# Replacements in a nanobody against a dTDP-4-dehydrorhamnose 3,5-epimerase family protein

The target is a dTDP-4-dehydrorhamnose 3,5-epimerase family protein from Actinomycetota.

Target sequence: MAGVYVVEPEIHGDQRGLFIETYRREWIPGAREMIQSNRANRQAGALVGLHYHLHQSDYWYVPFGRATAVLHDLREGGPTDGATLSIELNGDDHRGLYIPPGVAHGFAAATDMVITYLVDGYYNPADELGVAWDDPDIAADWGVDDPVLSDRDRANPRRADLPANRRPYWPMRT

Starting nanobody, numbered sequentially rather than by an antibody scheme: EVQLVESGGGVVQPGGSLRLSCVASRISVSTHTMAWYRQTPGNQRDWLATIFPSGKLRYADSVKGRFTVSRDNAKNTVYLQMNSLRPEDTALYYCRDVTLGYWGQGTLVTVSS

Modelled complex:
């Protein structure tokens, strides 16, 4: 998926435990500076998404537990327009996930878990957008049977029903 | 390049059956999310069925109980078994690789008395 990166960090261990550099800006071509860090704890069966931003990139890391991350490329006219990708993020392989603007993203907790994420824009409620987690045209495979979602995430429109002024298109601004 | 080639379309009487095939190249149908759609003239493509890499299946309400999606990994082929066909099932039928966002060329199904 164009502009999405999976980071496989080097794990350094000794008798005290392990050390990992989870993110360096230089690993991601063209990345803007990450300016805010967030953490969420989720119980197994929680589903968050699908969210997207017109002006924000995310970097996701799961230090504890397991989650299925789902990405869908909303960027009209791009090389991966309409593609849907699933990847497991977990606290054993420590993979990170870079998500550019215009890519819809979400996760489902396979276990109790912690997710941390870096963002390159401060909270902007006008750029906290959503698309339906169960849209058949997205065909997300969350890996959970009876997910628990917020009221907002249950109410997101299908991709075909997104308002014109909230539709991403290729290429996005950096 | 990825290619998806649909076949098995044709003319059938109401109540009849057809099996559509989608042969994939340059990808494995066992590791990609695959779907069937149909389109009537002047309308958008309608989703019908999805098969996930795990083998999990999803169906549109309009075809549930009449249509079955399946795959044969050795032949790298996805199938749509269509039973109890109705005149409103007349359409151009498409195979889609959802993982990569690719479409096949379509195969025409006509249900007429």
């Amino acid at each position: 998926m164009a502009g999405v990166y999976v980071v496989e960090p080097e794990i350094h261990g000794d008798q005290r435990g392990l050390f990992i550099e989870t993110y360096r800006r230089e690993w991601i071509p063209g990345a803007r500076e990450m300016i805010q860090s967030n953490r969420a704890n989720r119980q197994a069966g929680a589903l968050v998404g699908l969210h997207y931003h017109l002006h924000q990139s995310d970097y996701w890391y799961v230090p504890f537990g397991r989650a299925t991350a789902v990405l869908h490329d909303l960027r009209e006219g791009g090389p991966t327009d309409g593609a849907t990708l699933s990847i497991e993020l977990n606290g054993d392989d420590h993979r990170g996930l870079y998500i550019p603007p215009g890519v819809a993203h979400g996760f489902a907790a396979a276990t109790d878990m912690v997710i941390t994420y870096l963002v390159d824009g401060y909270y902007n409620p006008a750029d906290e957008l959503g698309v339906a987690w169960d849209d058949p045209d997205i065909a997300a495979d969350w890996g959970v049977d009876d997910p628990v979602l917020s009221d907002r995430d249950r109410a997101n429109p299908r991709r075909a029903d997104l308002p014109a002024n909230r539709r991403p298109y290729w290429p996005m601004r950096t | 390049e990825v290619q998806l080639v649909e076949s098995g379309g044709g003319v059938v009487q109401p109540g009849g059956s057809l099996r559509l095939s989608c042969v994939a190249s340059r990808i494995s149908v066992s590791t990609h999310t695959m779907a069937w759609y149909r389109q009537t003239p002047g309308n958008q493509r309608d989703w019908l069925a999805t098969i996930f890499p795990s083998g999990k299946l999803r169906y549109a309400d309009s075809v549930k109980g009449r249509f079955t999606v399946s795959r044969d990994n050795a032949k790298n082929t996805v199938y749509l078994q269509m039973n109890s066909l109705r005149p409103e099932d007349t359409a151009l039928y498409y195979c889609r690789d959802v993982t990569l966002g690719y479409w096949g060329q379509g195969t025409l199904v006509t249900v007429s008395s």

Every structure and every effect on binding described here comes from computation, not from experiment.

## R96K

Arg96, in the binder's CDR3, hydrogen-bonds to the target backbone at both Gly82 and Asp137. For the R96K mutant, the predicted strength of binding shrinks.

Lysine keeps only the Gly82 bond, and the binder's Val98 loses its contact with target Ala139. The charge is unchanged, so the likely shortfall is geometric: a single amine cannot bridge two backbone sites as readily as a guanidinium group. Arg96 stays.

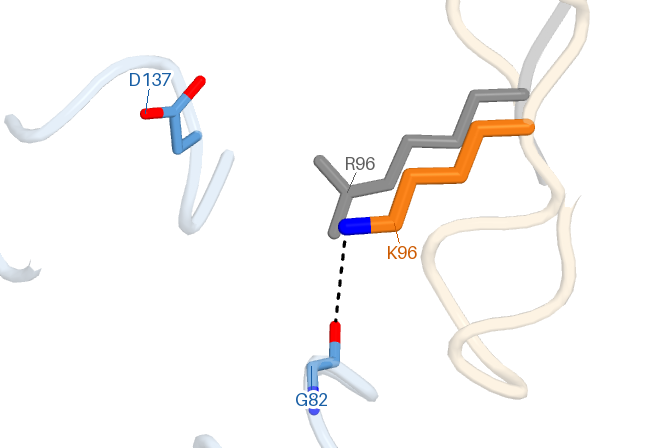
R96K beside target Gly82 and Asp137, with the old side chain in gray, the new one in orange and the target residues in blue. These views use one predicted model apiece and draw its polar contacts as dashes; the description keeps to bonds found in a majority of the models.

## V98I

Val98, also in CDR3, makes a main-chain hydrogen bond with target Thr84 and rests against target Ala139. In the V98I mutant, modelled recognition of the target is poorer than in the running best, which is still the starting design.

Isoleucine keeps both contacts and adds none. Its extra carbon, on a stiff, β-branched side chain, may be awkward to accommodate here.

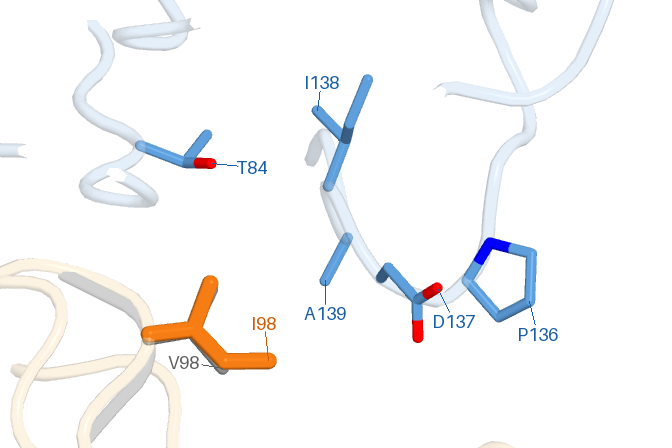
V98I with target Thr84 and the stretch from Pro136 to Ala139.

## R96N

Let's turn to R96N, which puts a short, neutral amide in place of the arginine that bridges target Gly82 and Asp137. It is predicted to hurt binding badly.

The mutant cannot be placed reliably on the target, so there are no contacts to interpret. Asparagine presumably lacks the reach for that bridge, and it also gives up a positive charge beside an acidic surface. The arginine is retained.

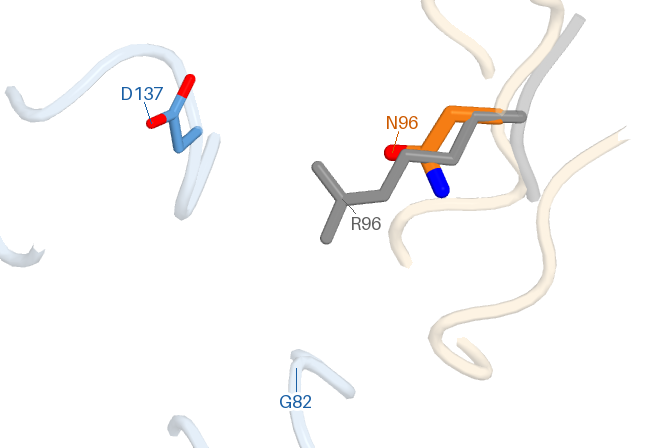
R96N with target Gly82 and Asp137.

## L100F

Leu100 in CDR3 only grazes target Ala83. Its replacement by phenylalanine is computed to be strongly affinity-reducing, and leucine stays.

Phe100 makes the same marginal contact, so the contacts do not explain the loss. A rigid ring might disturb the conformation of CDR3, but that is conjecture.

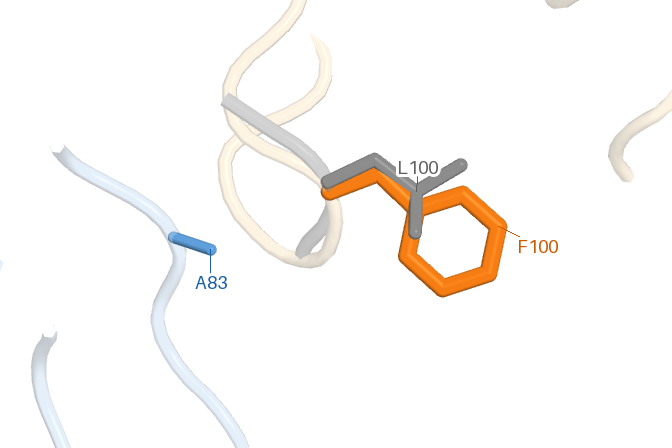
L100F next to target Ala83.

## V98W

Here tryptophan replaces the binder's Val98, which pairs with the backbone of target Thr84 and leans on Ala139. For the V98W mutant, the expected strength of binding falls sharply.

No trustworthy bound arrangement emerges. The indole is probably too bulky to fit while the two backbones stay paired. The starting design remains the running best.

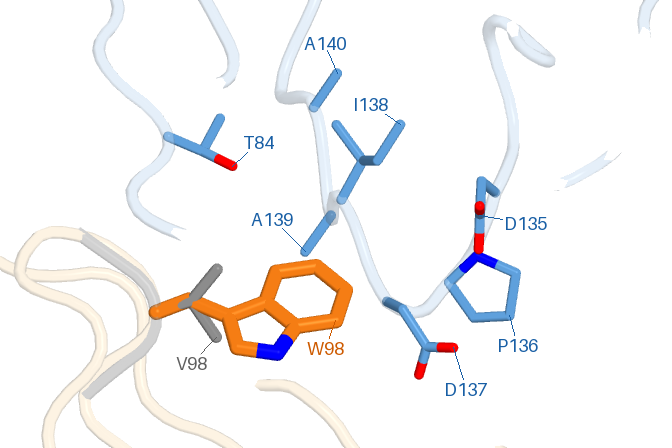
V98W laid onto the earlier design's pose, with target Thr84 and Asp135 through Ala140.

## G101A

Gly101 in CDR3 makes only glancing contact with target Asp81, Gly82 and Ala83. In the G101A mutant, predicted recognition of the target is improved over the running best.

Ala101 settles against Gly82 and Ala83. Its methyl group plausibly fills a small gap beside this target strand, and replacing glycine may also steady the loop. G101A is carried forward.

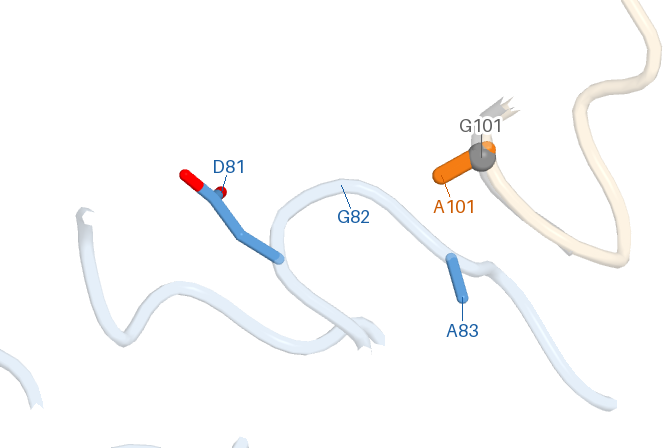
G101A with target Asp81, Gly82 and Ala83.

## H32N

Consider H32N, in CDR1, where the histidine has no persistent contact with the target. It leaves computed binding about where it was.

Asn32 finds no steady partner either, as one might expect for a side chain outside the interface. The running best keeps His32.

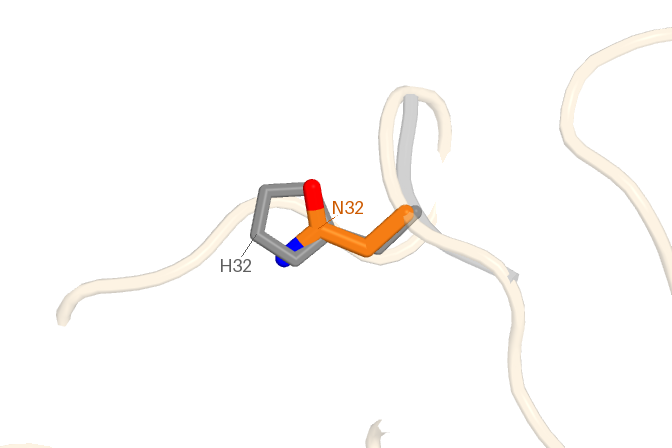
H32N, with no target residue near enough to be drawn.

## P53T

Pro53 in CDR2 likewise makes no lasting contact with the target. The prediction classes P53T as affinity-reducing, so proline is kept.

Threonine does not engage the target either, which suggests an indirect effect. Proline restricts the backbone and may help present its neighbour, the binder's Phe52, to the target.

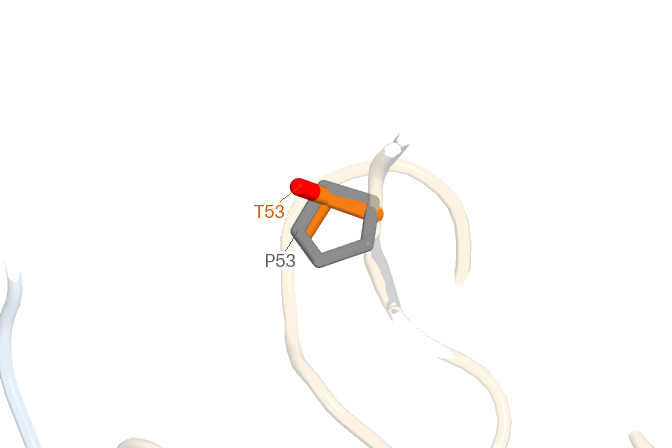
P53T, with no target residue within drawing range.

## F52Y

Phe52 in CDR2 lies against the target loop at Ala139, Ala140 and Asp141. For the F52Y mutant, the modelled strength of binding grows.

Tyr52 still packs against Ala139 and Asp141, though no longer against Ala140. Meanwhile the binder's Arg58 gains a hydrogen bond to the backbone of target Asp134 and contact with Pro136. Tyrosine preserves the aromatic face while adding a hydroxyl suited to a polar loop, and it may seat CDR2 a little differently. The running best is now G101A+F52Y.

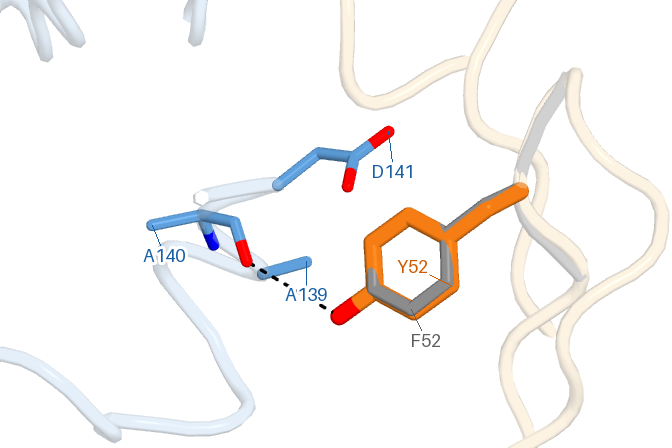
F52Y with target Ala139, Ala140 and Asp141.

## R58I

Arg58 in CDR2 now bonds to the backbone of target Asp134 and lies against Pro136. In the R58I mutant, recognition of the target is predicted to be poorer than in the running best.

Ile58 holds neither contact. Its side chain cannot donate a hydrogen bond and is probably too short to reach the proline. Arg58 stays.

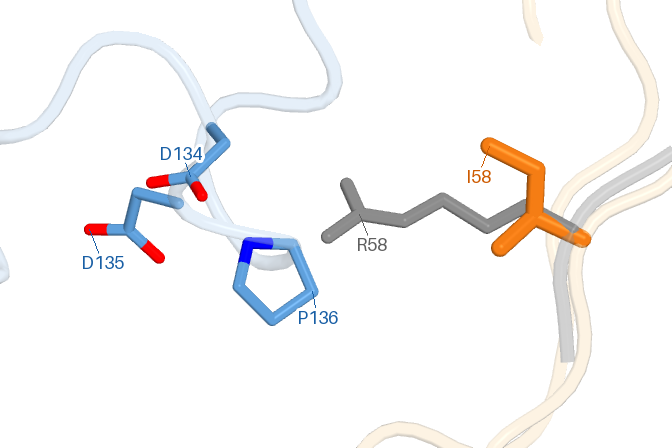
R58I with target Asp134, Asp135 and Pro136.

## V98M

Now take V98M, which gives the binder a long, unbranched side chain where valine contacts target Ala139 and pairs with the Thr84 backbone. It helps binding in the model.

Met98 keeps both contacts and also reaches target Asp137, while the binder's Thr99 gains its own main-chain bond with Thr84. Elsewhere in the binder, Arg96 loses its bonds to target Gly82 and Asp137, and Ala101 no longer packs against target Ala83. The gains apparently outweigh these losses. Flexibility is the likely advantage, since methionine can bend along the surface in a way that isoleucine and tryptophan cannot. The running best becomes G101A+F52Y+V98M.

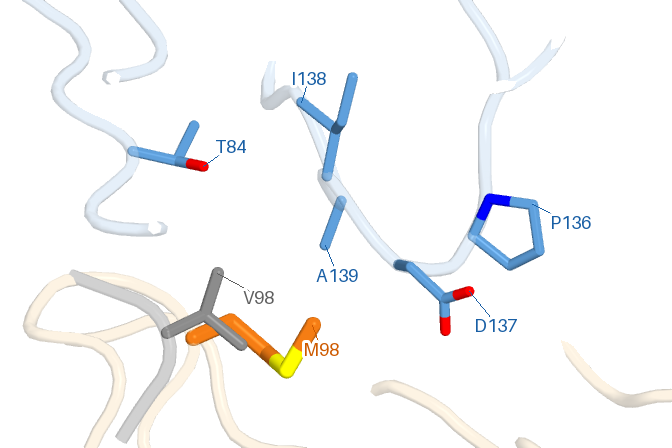
V98M with target Thr84 and Pro136 through Ala139.

## R58L

In this background, the binder's Arg58 still donates a hydrogen bond to the backbone of target Asp134. R58L comes out of the calculation as affinity-reducing and is dropped.

Leu58 has no stable contact, and the return of the bond from binder Arg96 to target Asp137 does not compensate. Two aliphatic replacements now point the same way: this position seems to need arginine's reach and polar tip.

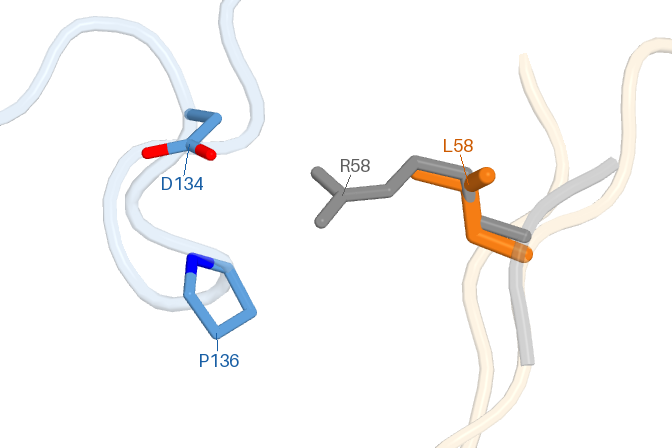
R58L with target Asp134 and Pro136.

## L100M

Methionine replaces the binder's Leu100, which still just brushes target Ala83. For the L100M mutant, the predicted strength of binding is essentially unchanged.

Met100 touches Ala83 just as lightly. The position appears to tolerate an aliphatic chain of about leucine's size, although it did not accept the phenylalanine ring. The running best keeps leucine.

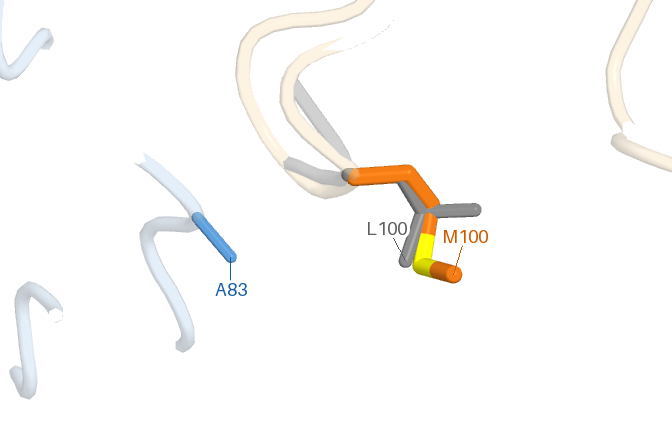
L100M next to target Ala83.

## T33G

Thr33 in CDR1 makes only a faint contact with target Ala139. In the T33G mutant, computed recognition of the target is far poorer than in the running best.

Gly33 has no steady contact, and the binder's Tyr52 loses a hydrogen bond that it makes to the backbone of target Ala140 in the running best. Binder Arg96 regains its bond to target Asp137 without rescuing the design. Threonine probably acts as a support, positioning Tyr52 or restraining the local backbone, and it is retained.

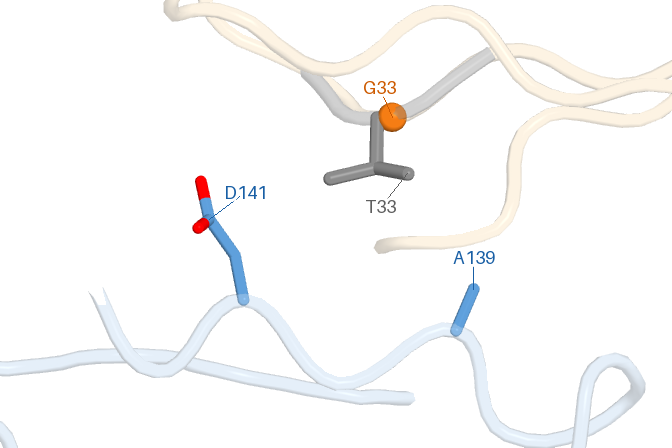
T33G with target Ala139 and Asp141.

## T99L

Let's look at T99L, in CDR3, where the threonine pairs through its main chain with target Thr84. It is expected to hurt binding.

Leu99 keeps that bond and even adds packing against target Leu85, so the contacts alone do not account for the result. Threonine's β-branch may better favor the extended backbone needed for pairing. Thr99 stays.

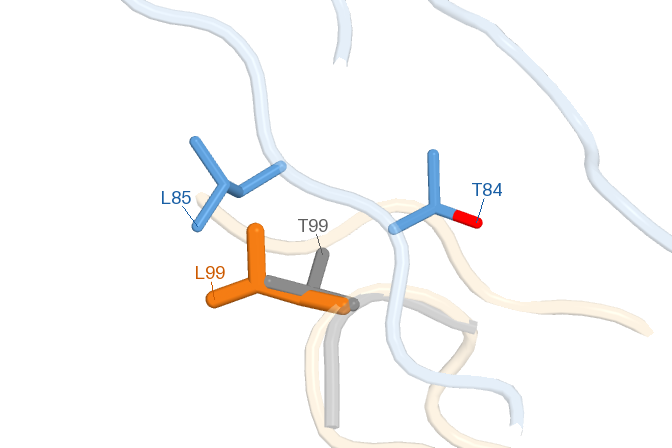
T99L with target Thr84 and Leu85.

## The resulting design

The best design overall is G101A+F52Y+V98M. It is predicted to bind far better than the starting nanobody, and its interface is modelled with confidence.

Final sequence: EVQLVESGGGVVQPGGSLRLSCVASRISVSTHTMAWYRQTPGNQRDWLATIYPSGKLRYADSVKGRFTVSRDNAKNTVYLQMNSLRPEDTALYYCRDMTLAYWGQGTLVTVSS

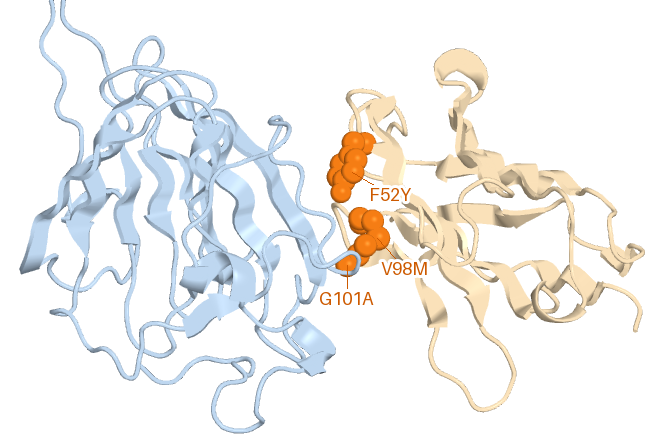
The whole final complex, with the target in pale blue, the binder in pale orange and the side chains of Tyr52, Met98 and Ala101 as orange spheres.

## What this target wants from a binder

The predictions favor a binder that engages both the target strand from Gly82 to Thr84 and the acidic loop from Asp134 to Asp141, largely through backbone hydrogen bonds and close packing.

Along the strand, binder positions 98 and 99 pair with target Thr84. The preferred side chains are a flexible methionine at 98, which also reaches the loop, and threonine at 99. A small alanine at 101 fits against target Gly82.

At the loop, the models favor tyrosine at binder position 52, packing against Ala139 and Asp141 and bonding to the Ala140 backbone, and arginine at 58, reaching the Asp134 backbone. In the framework, Tyr37 hydrogen-bonds to target Asp137 and Trp47 rests on target Pro136, although neither is varied here.

The predictions argue against isoleucine or tryptophan at binder position 98, leucine at 99, phenylalanine at 100 and aliphatic residues at 58. Arginine is preferred to lysine or asparagine at 96, with the caveat that those comparisons precede V98M and the loss of its bonds. They also favor keeping the binder's Thr33 and Pro53, which make little or no contact themselves but probably hold the contacting residues in place.